Client: My target is an S23 ribosomal protein from Bacteroidota, or possibly one domain of it: MGFKFEKLIAWQKALGLSADIHELTLNFPQDEKYILTSQIKRAADSINLNIAEGSTGQTNKQFSVFLGYAIRSGIEVIACLHTAKKRGLIDLENFNKNYDRTEEVIKITQGLRNSLRNGDQSVD

The starting minibinder is: MKMEIKKVYKVFGKDPDLQELIDIVLKSESVEELEKKGKKFIKKKGSKKIEKAYWMIIGYFYL

Here is the predicted structure of the unmutated complex.
Amino acid sequence: MGFKFEKLIAWQKALGLSADIHELTLNFPQDEKYILTSQIKRAADSINLNIAEGSTGQTNKQFSVFLGYAIRSGIEVIACLHTAKKRGLIDLENFNKNYDRTEEVIKITQGLRNSLRNGDQSVD
Amino acid sequence: MKMEIKKVYKVFGKDPDLQELIDIVLKSESVEELEKKGKKFIKKKGSKKIEKAYWMIIGYFYL
């Protein structure tokens, strides 16, 4: 029912992270709007978009490549969270919360990627 | 709502703790129930193998 990626927990969690990061950046000063704000939001959105694009691929190998991109985008979110904290844009509570949520998305996405490495073809 | 249990066994081998995790997955009626029970189980067991199995299961789980 609908696109495959819509039912993947990895995608659903990554979509939720995008919303969380959007909400987090609402408190960033306007002078960060086109630098850190845009960087962290782009990185967070890229996670779910790469999962979705990879899920439409013709092979598990192609899906795995896009899941790798998703994981790298998640790592970028982590780096942006550290940058935001260092600049005093977010407090420790918001840093820890979003760090944990991002780490969970990375773990789930790596889990999905690992499931593809042991199979040669997509199965139902 | 498809589950590739044989892939989990192929990667991690069969053992009682893994079987118990899979039973939790099969009995869960929602993503929320699966996450709640699964995370509680991996925390209780403390096994890296079981934790990796959990993340792999969640990663390809279909509603």

Where does it sit?

Consultant: Against two mostly helical stretches of the target, around Lys4 to Lys13 and Glu104 to Ser115, which mix hydrophobic and polar side chains. All structures and outcomes here are computed predictions, not laboratory measurements.

Client: What happens with the binder edit glutamate 35 to lysine?

Consultant: Predicted affinity is lower, so the starting design stays. Glu35, in the binder's third helix, forms a salt bridge with target Lys13 but also lies near the like-charged Glu104. The mutant has no reliable pose; placing a positive charge beside Lys13 may be the problem.

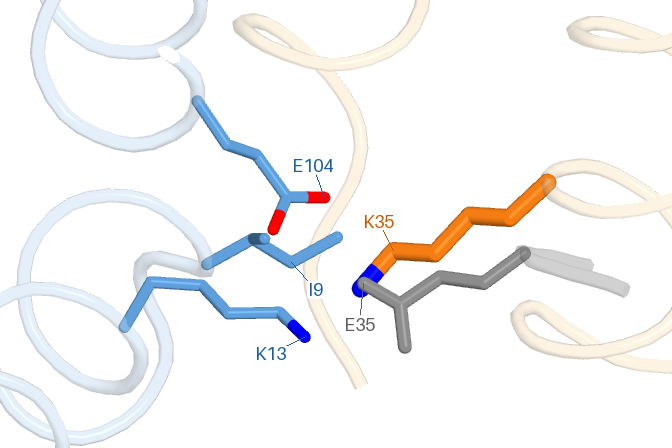
Glutamate 35 to lysine, with the old side chain gray, the new one orange, and target Ile9, Lys13 and Glu104 blue. Dashes in these pictures mark polar contacts in a single prediction; the description keeps to bonds found in a majority of the models.

Client: And tryptophan 55 to tyrosine?

Consultant: This mutant is expected to be a stronger binder and becomes the best design so far. From the fourth helix, tryptophan rests against target Glu104, Lys107 and Ile108. Tyrosine keeps the latter two, while binder Val11 leaves target Asn118. The smaller ring may fit more comfortably.

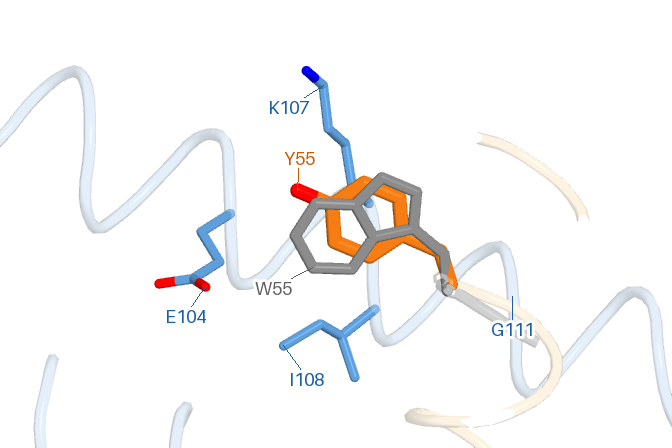
Tryptophan 55 to tyrosine, beside target Glu104, Lys107, Ile108 and Gly111.

Client: What about tyrosine 60 to methionine?

Consultant: Predicted affinity is much higher, and the edit is carried forward. Either side chain on the fourth helix meets target Ser115. With methionine, however, binder Phe61 gains a backbone hydrogen bond to target Ile9, and binder Leu63 settles against target Gln12. A flexible side chain perhaps lets the binder's tail seat better.

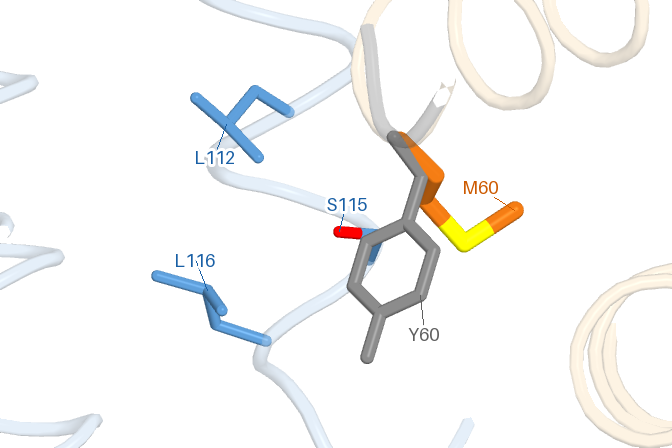
Tyrosine 60 to methionine, near target Leu112, Ser115 and Leu116.

Client: Tyrosine 55 to phenylalanine?

Consultant: Predicted binding is about the same, so tyrosine stays. Both rings cover target Lys107 and Ile108, although the backbone bond from binder Phe61 to target Ile9 disappears. The hydroxyl seems dispensable.

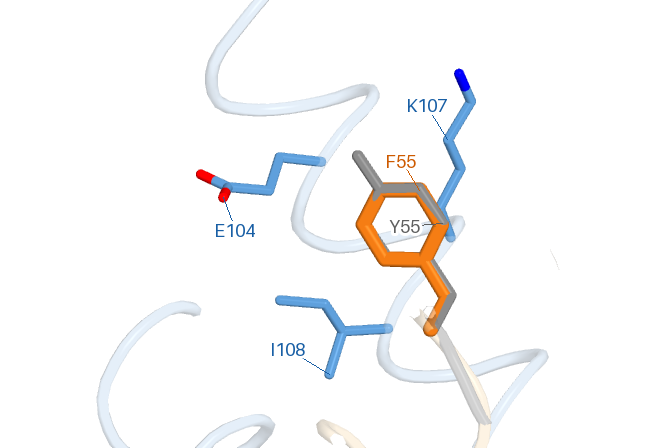
Tyrosine 55 to phenylalanine, with target Glu104, Lys107 and Ile108.

Client: How does glutamate 35 to tyrosine fare?

Consultant: It is predicted to bind about equally well and is not kept. Tyrosine trades the salt bridge for packing and hydrogen bonds with target Lys13 and Glu104. Binder Leu63 gains contact with target Lys7, while binder Phe61 loses its hold on target Ile9. These changes may cancel out.

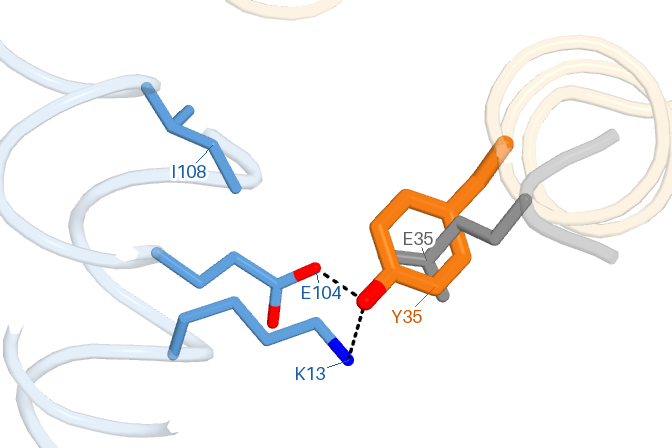
Glutamate 35 to tyrosine, with target Lys13, Glu104 and Ile108.

Client: And glutamate 35 to asparagine?

Consultant: That is expected to be a weaker binder, so glutamate remains. Short, neutral asparagine only grazes target Lys13, and the salt bridge is gone. Together, the mutants here suggest that a favorable interaction with Lys13 matters, whether through charge or through hydrogen bonding and packing.

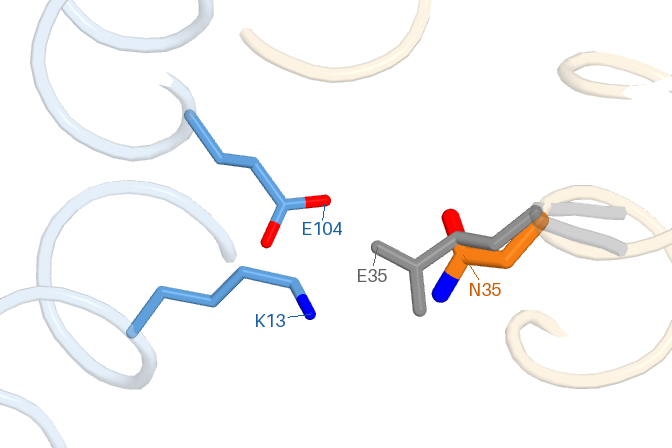
Glutamate 35 to asparagine, near target Lys13 and Glu104.

Client: What does phenylalanine 61 to leucine do?

Consultant: The mutant is predicted to bind better, so Leu61 joins Tyr55 and Met60 in the best design so far. This tail residue keeps its packing and backbone hydrogen bond with target Ile9, and binder Leu63 now reaches target Lys7. Less bulk may help the tail lie against the target.

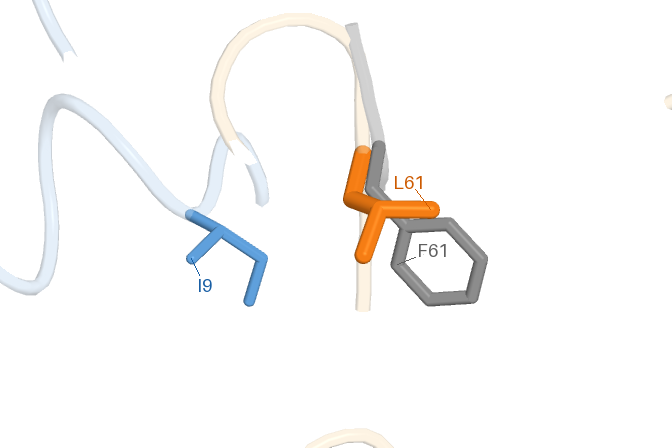
Phenylalanine 61 to leucine, beside target Ile9.

Client: Tyrosine 62 to glutamate?

Consultant: Predicted affinity hardly moves, and tyrosine is retained. In the tail, it lies against target Lys4, Lys7 and Leu8. Glutamate keeps the latter two, while binder Leu63 loses its packing against target Lys7. The ring appears unnecessary here.

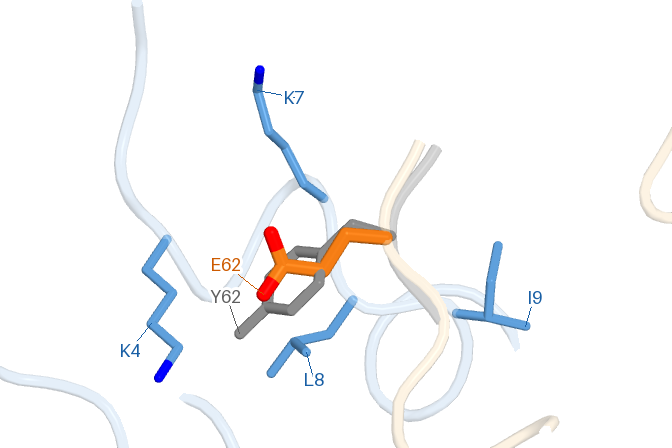
Tyrosine 62 to glutamate, with target Lys4, Lys7, Leu8 and Ile9.

Client: What about methionine 56 to glutamate?

Consultant: It is predicted to bind worse and is set aside. Methionine, on the fourth helix, spans target Gly111, Asn114 and Ser115. Glutamate gains a salt bridge to target Arg117, and binder Tyr55 gains a hydrogen bond to target Glu104, but both position 56 and binder Lys7 stop packing against Ser115. The new polar contacts probably cannot repay the lost packing and the cost of partly burying a charge.

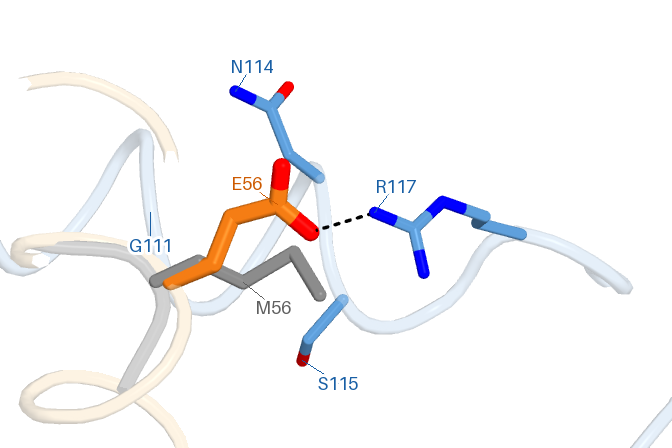
Methionine 56 to glutamate, with target Gly111, Asn114, Ser115 and Arg117.

Client: And glycine 59 to leucine?

Consultant: Predicted affinity is far lower, so glycine stays. From the fourth helix, it just brushes target Leu8, Ala10, Ile108 and Leu112. The mutant cannot be placed with confidence. A likely explanation is that the helix approaches too closely to leave room for leucine.

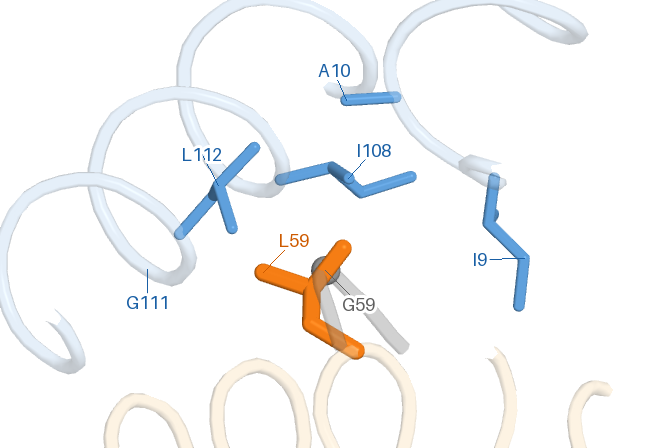
Glycine 59 to leucine, near target Ile9, Ala10, Ile108, Gly111 and Leu112.

Client: How about the binder's lysine 7 to leucine?

Consultant: Expected binding is essentially unchanged, and the edit is dropped. Lysine, in the first helix, touches target Ser115 and hydrogen bonds to its backbone. Leucine loses that bond but adds contact with target Asn118 and Gly119, and binder Val11 also meets Asn118. Extra packing may compensate.

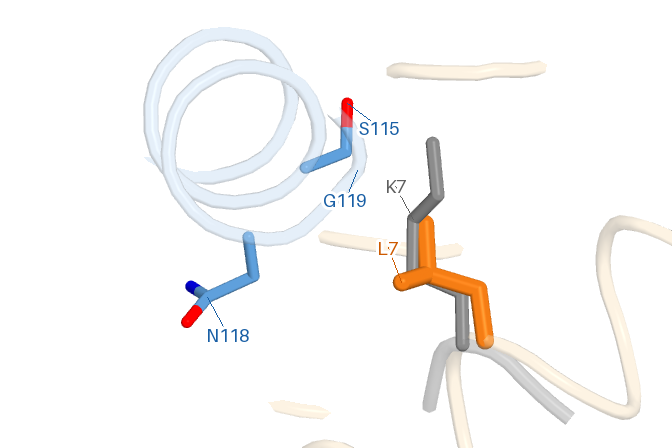
Lysine 7 to leucine, beside target Ser115, Asn118 and Gly119.

Client: Tyrosine 55 to aspartate?

Consultant: This is expected to be a much weaker binder and is not kept. No dependable pose emerges. Presumably a short, charged side chain cannot replace a ring lying across target Ile108 and the hydrocarbon portion of Lys107.

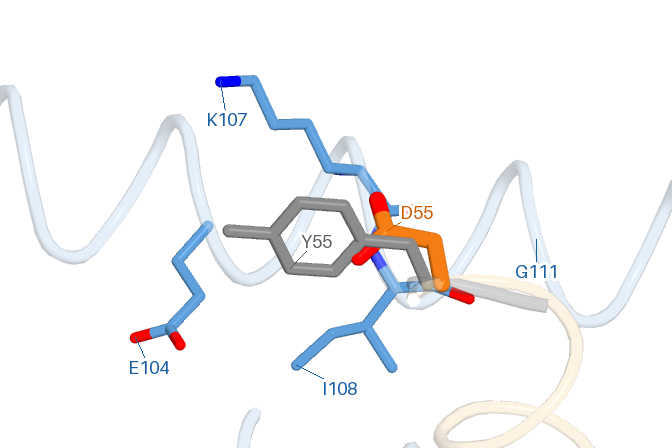
Tyrosine 55 to aspartate, overlaid on the earlier design's pose, with target Glu104, Lys107, Ile108 and Gly111.

Client: What happens with leucine 63 to isoleucine?

Consultant: Predicted affinity is similar, so leucine remains. This terminal residue gives up packing against target Lys7 and Gln12, but still touches Ile9 and keeps its backbone hydrogen bond to that lysine. Its exact shape seems secondary.

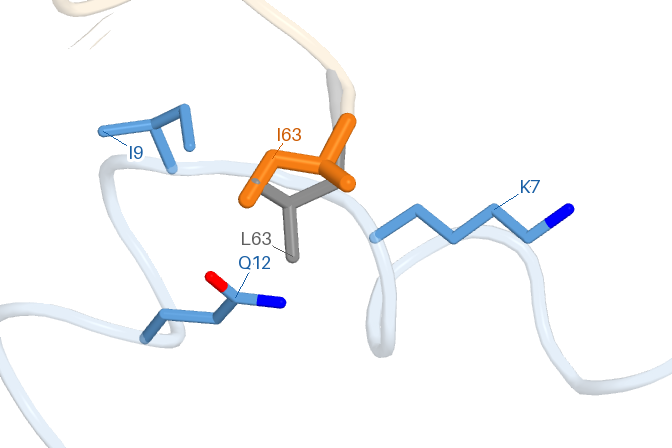
Leucine 63 to isoleucine, with target Lys7, Ile9 and Gln12.

Client: And valine 31 to isoleucine?

Consultant: The mutant is predicted to bind worse, so valine stays. Both contact target Ile9 from the third helix. Binder Val11 and Ile58 gain contacts with target Asn118 and Ile9 respectively, but binder Lys7 leaves target Ser115, and binder Leu61 loses its backbone bond to Ile9. One extra carbon may nudge the binder out of position.

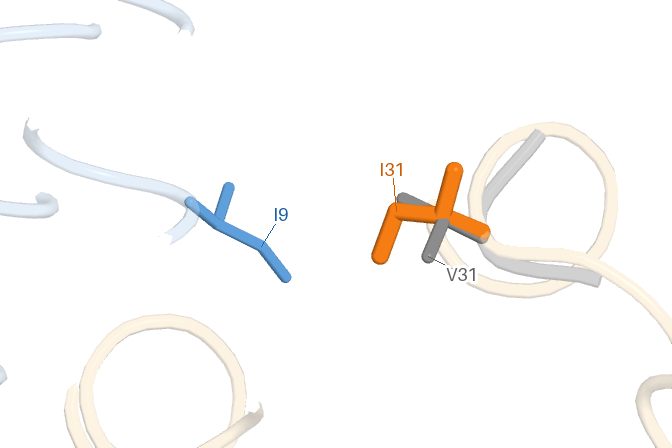
Valine 31 to isoleucine, beside target Ile9.

Client: Leucine 61 to alanine?

Consultant: There is little change in predicted affinity, and leucine is retained. Alanine preserves the packing and backbone bond with target Ile9, though packing is lost between binder Lys7 and target Ser115, and between binder Leu63 and target Lys7. Position 61 may contribute mainly through its backbone.

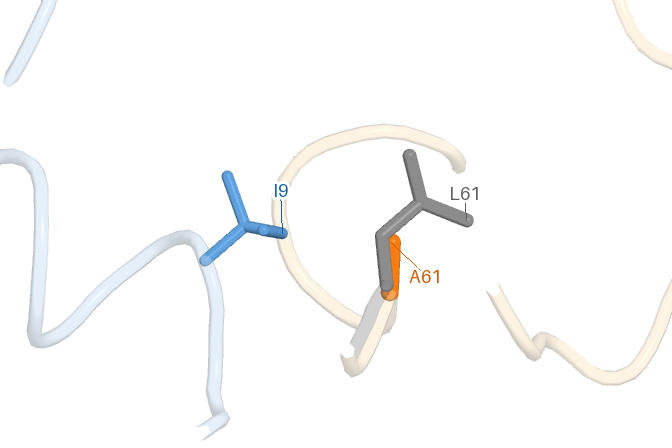
Leucine 61 to alanine, next to target Ile9.

Client: What about lysine 10 to threonine?

Consultant: Predicted affinity is lower, so lysine stays. Neither residue, on the first helix, touches the target consistently. Binder Leu63 loses packing against target Lys7, but the contacts offer no clear explanation.

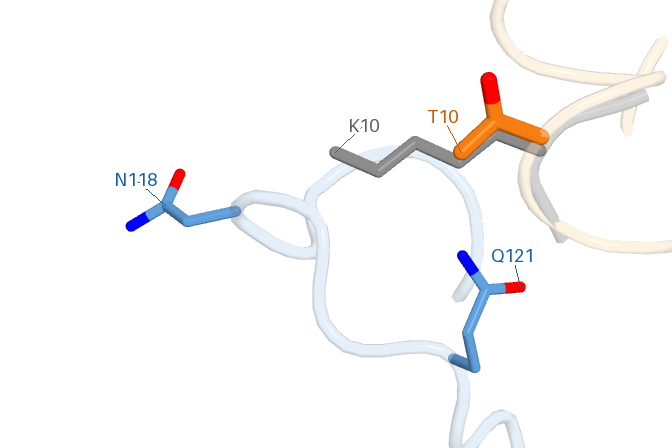
Lysine 10 to threonine, with target Asn118 and Gln121.

Client: And tyrosine 55 to leucine?

Consultant: It is predicted to bind far worse and is set aside. Leucine still meets target Lys107 and Ile108, so the contact partners alone do not explain this. Since phenylalanine is tolerated, a flat aromatic face seems to matter beyond simple hydrophobicity.

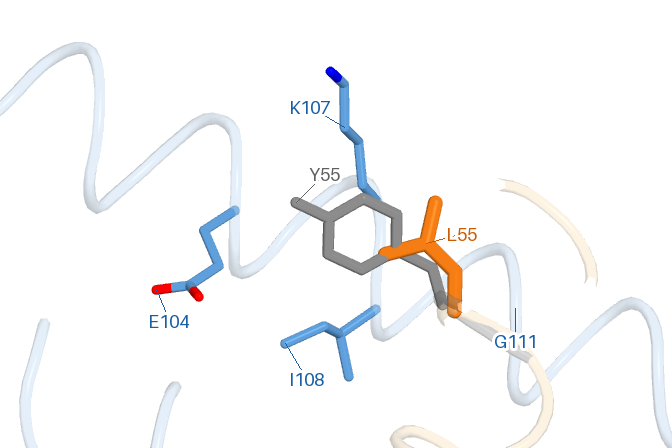
Tyrosine 55 to leucine, near target Glu104, Lys107, Ile108 and Gly111.

Client: Which design ranks best overall?

Consultant: The one combining tryptophan 55 to tyrosine, tyrosine 60 to methionine and phenylalanine 61 to leucine. Its interface is confidently modelled, and its predicted affinity is far higher than the starting design's. Its sequence is: MKMEIKKVYKVFGKDPDLQELIDIVLKSESVEELEKKGKKFIKKKGSKKIEKAYYMIIGMLYL

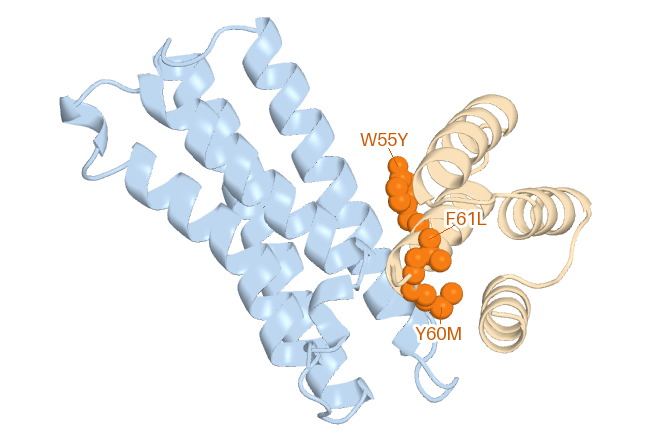
The final complex, with the target pale blue, the binder pale orange, and side chains that differ from the start as orange spheres.

Client: So what does this target want from a binder?

Consultant: The predictions favor a closely seated fourth helix. That means tyrosine or phenylalanine at 55 against target Lys107 and Ile108, glycine at 59, and methionines at 56 and 60 by target Ser115. They also favor a tail whose backbone hydrogen bonds to target Lys7 and Ile9, with leucine or alanine at 61 and some latitude at 62 and 63. On the third helix, they prefer valine at 31, and glutamate or tyrosine at 35 to engage target Lys13. Binder Lys39 and Glu51 add modelled salt bridges to target Glu104 and Lys107, though no mutant tests them.

The predictions argue against extra bulk at 31 or 59, leucine or aspartate at 55, glutamate at 56, lysine or asparagine at 35, and threonine at 10. The original, larger side chains at 55, 60 and 61 are also less favored.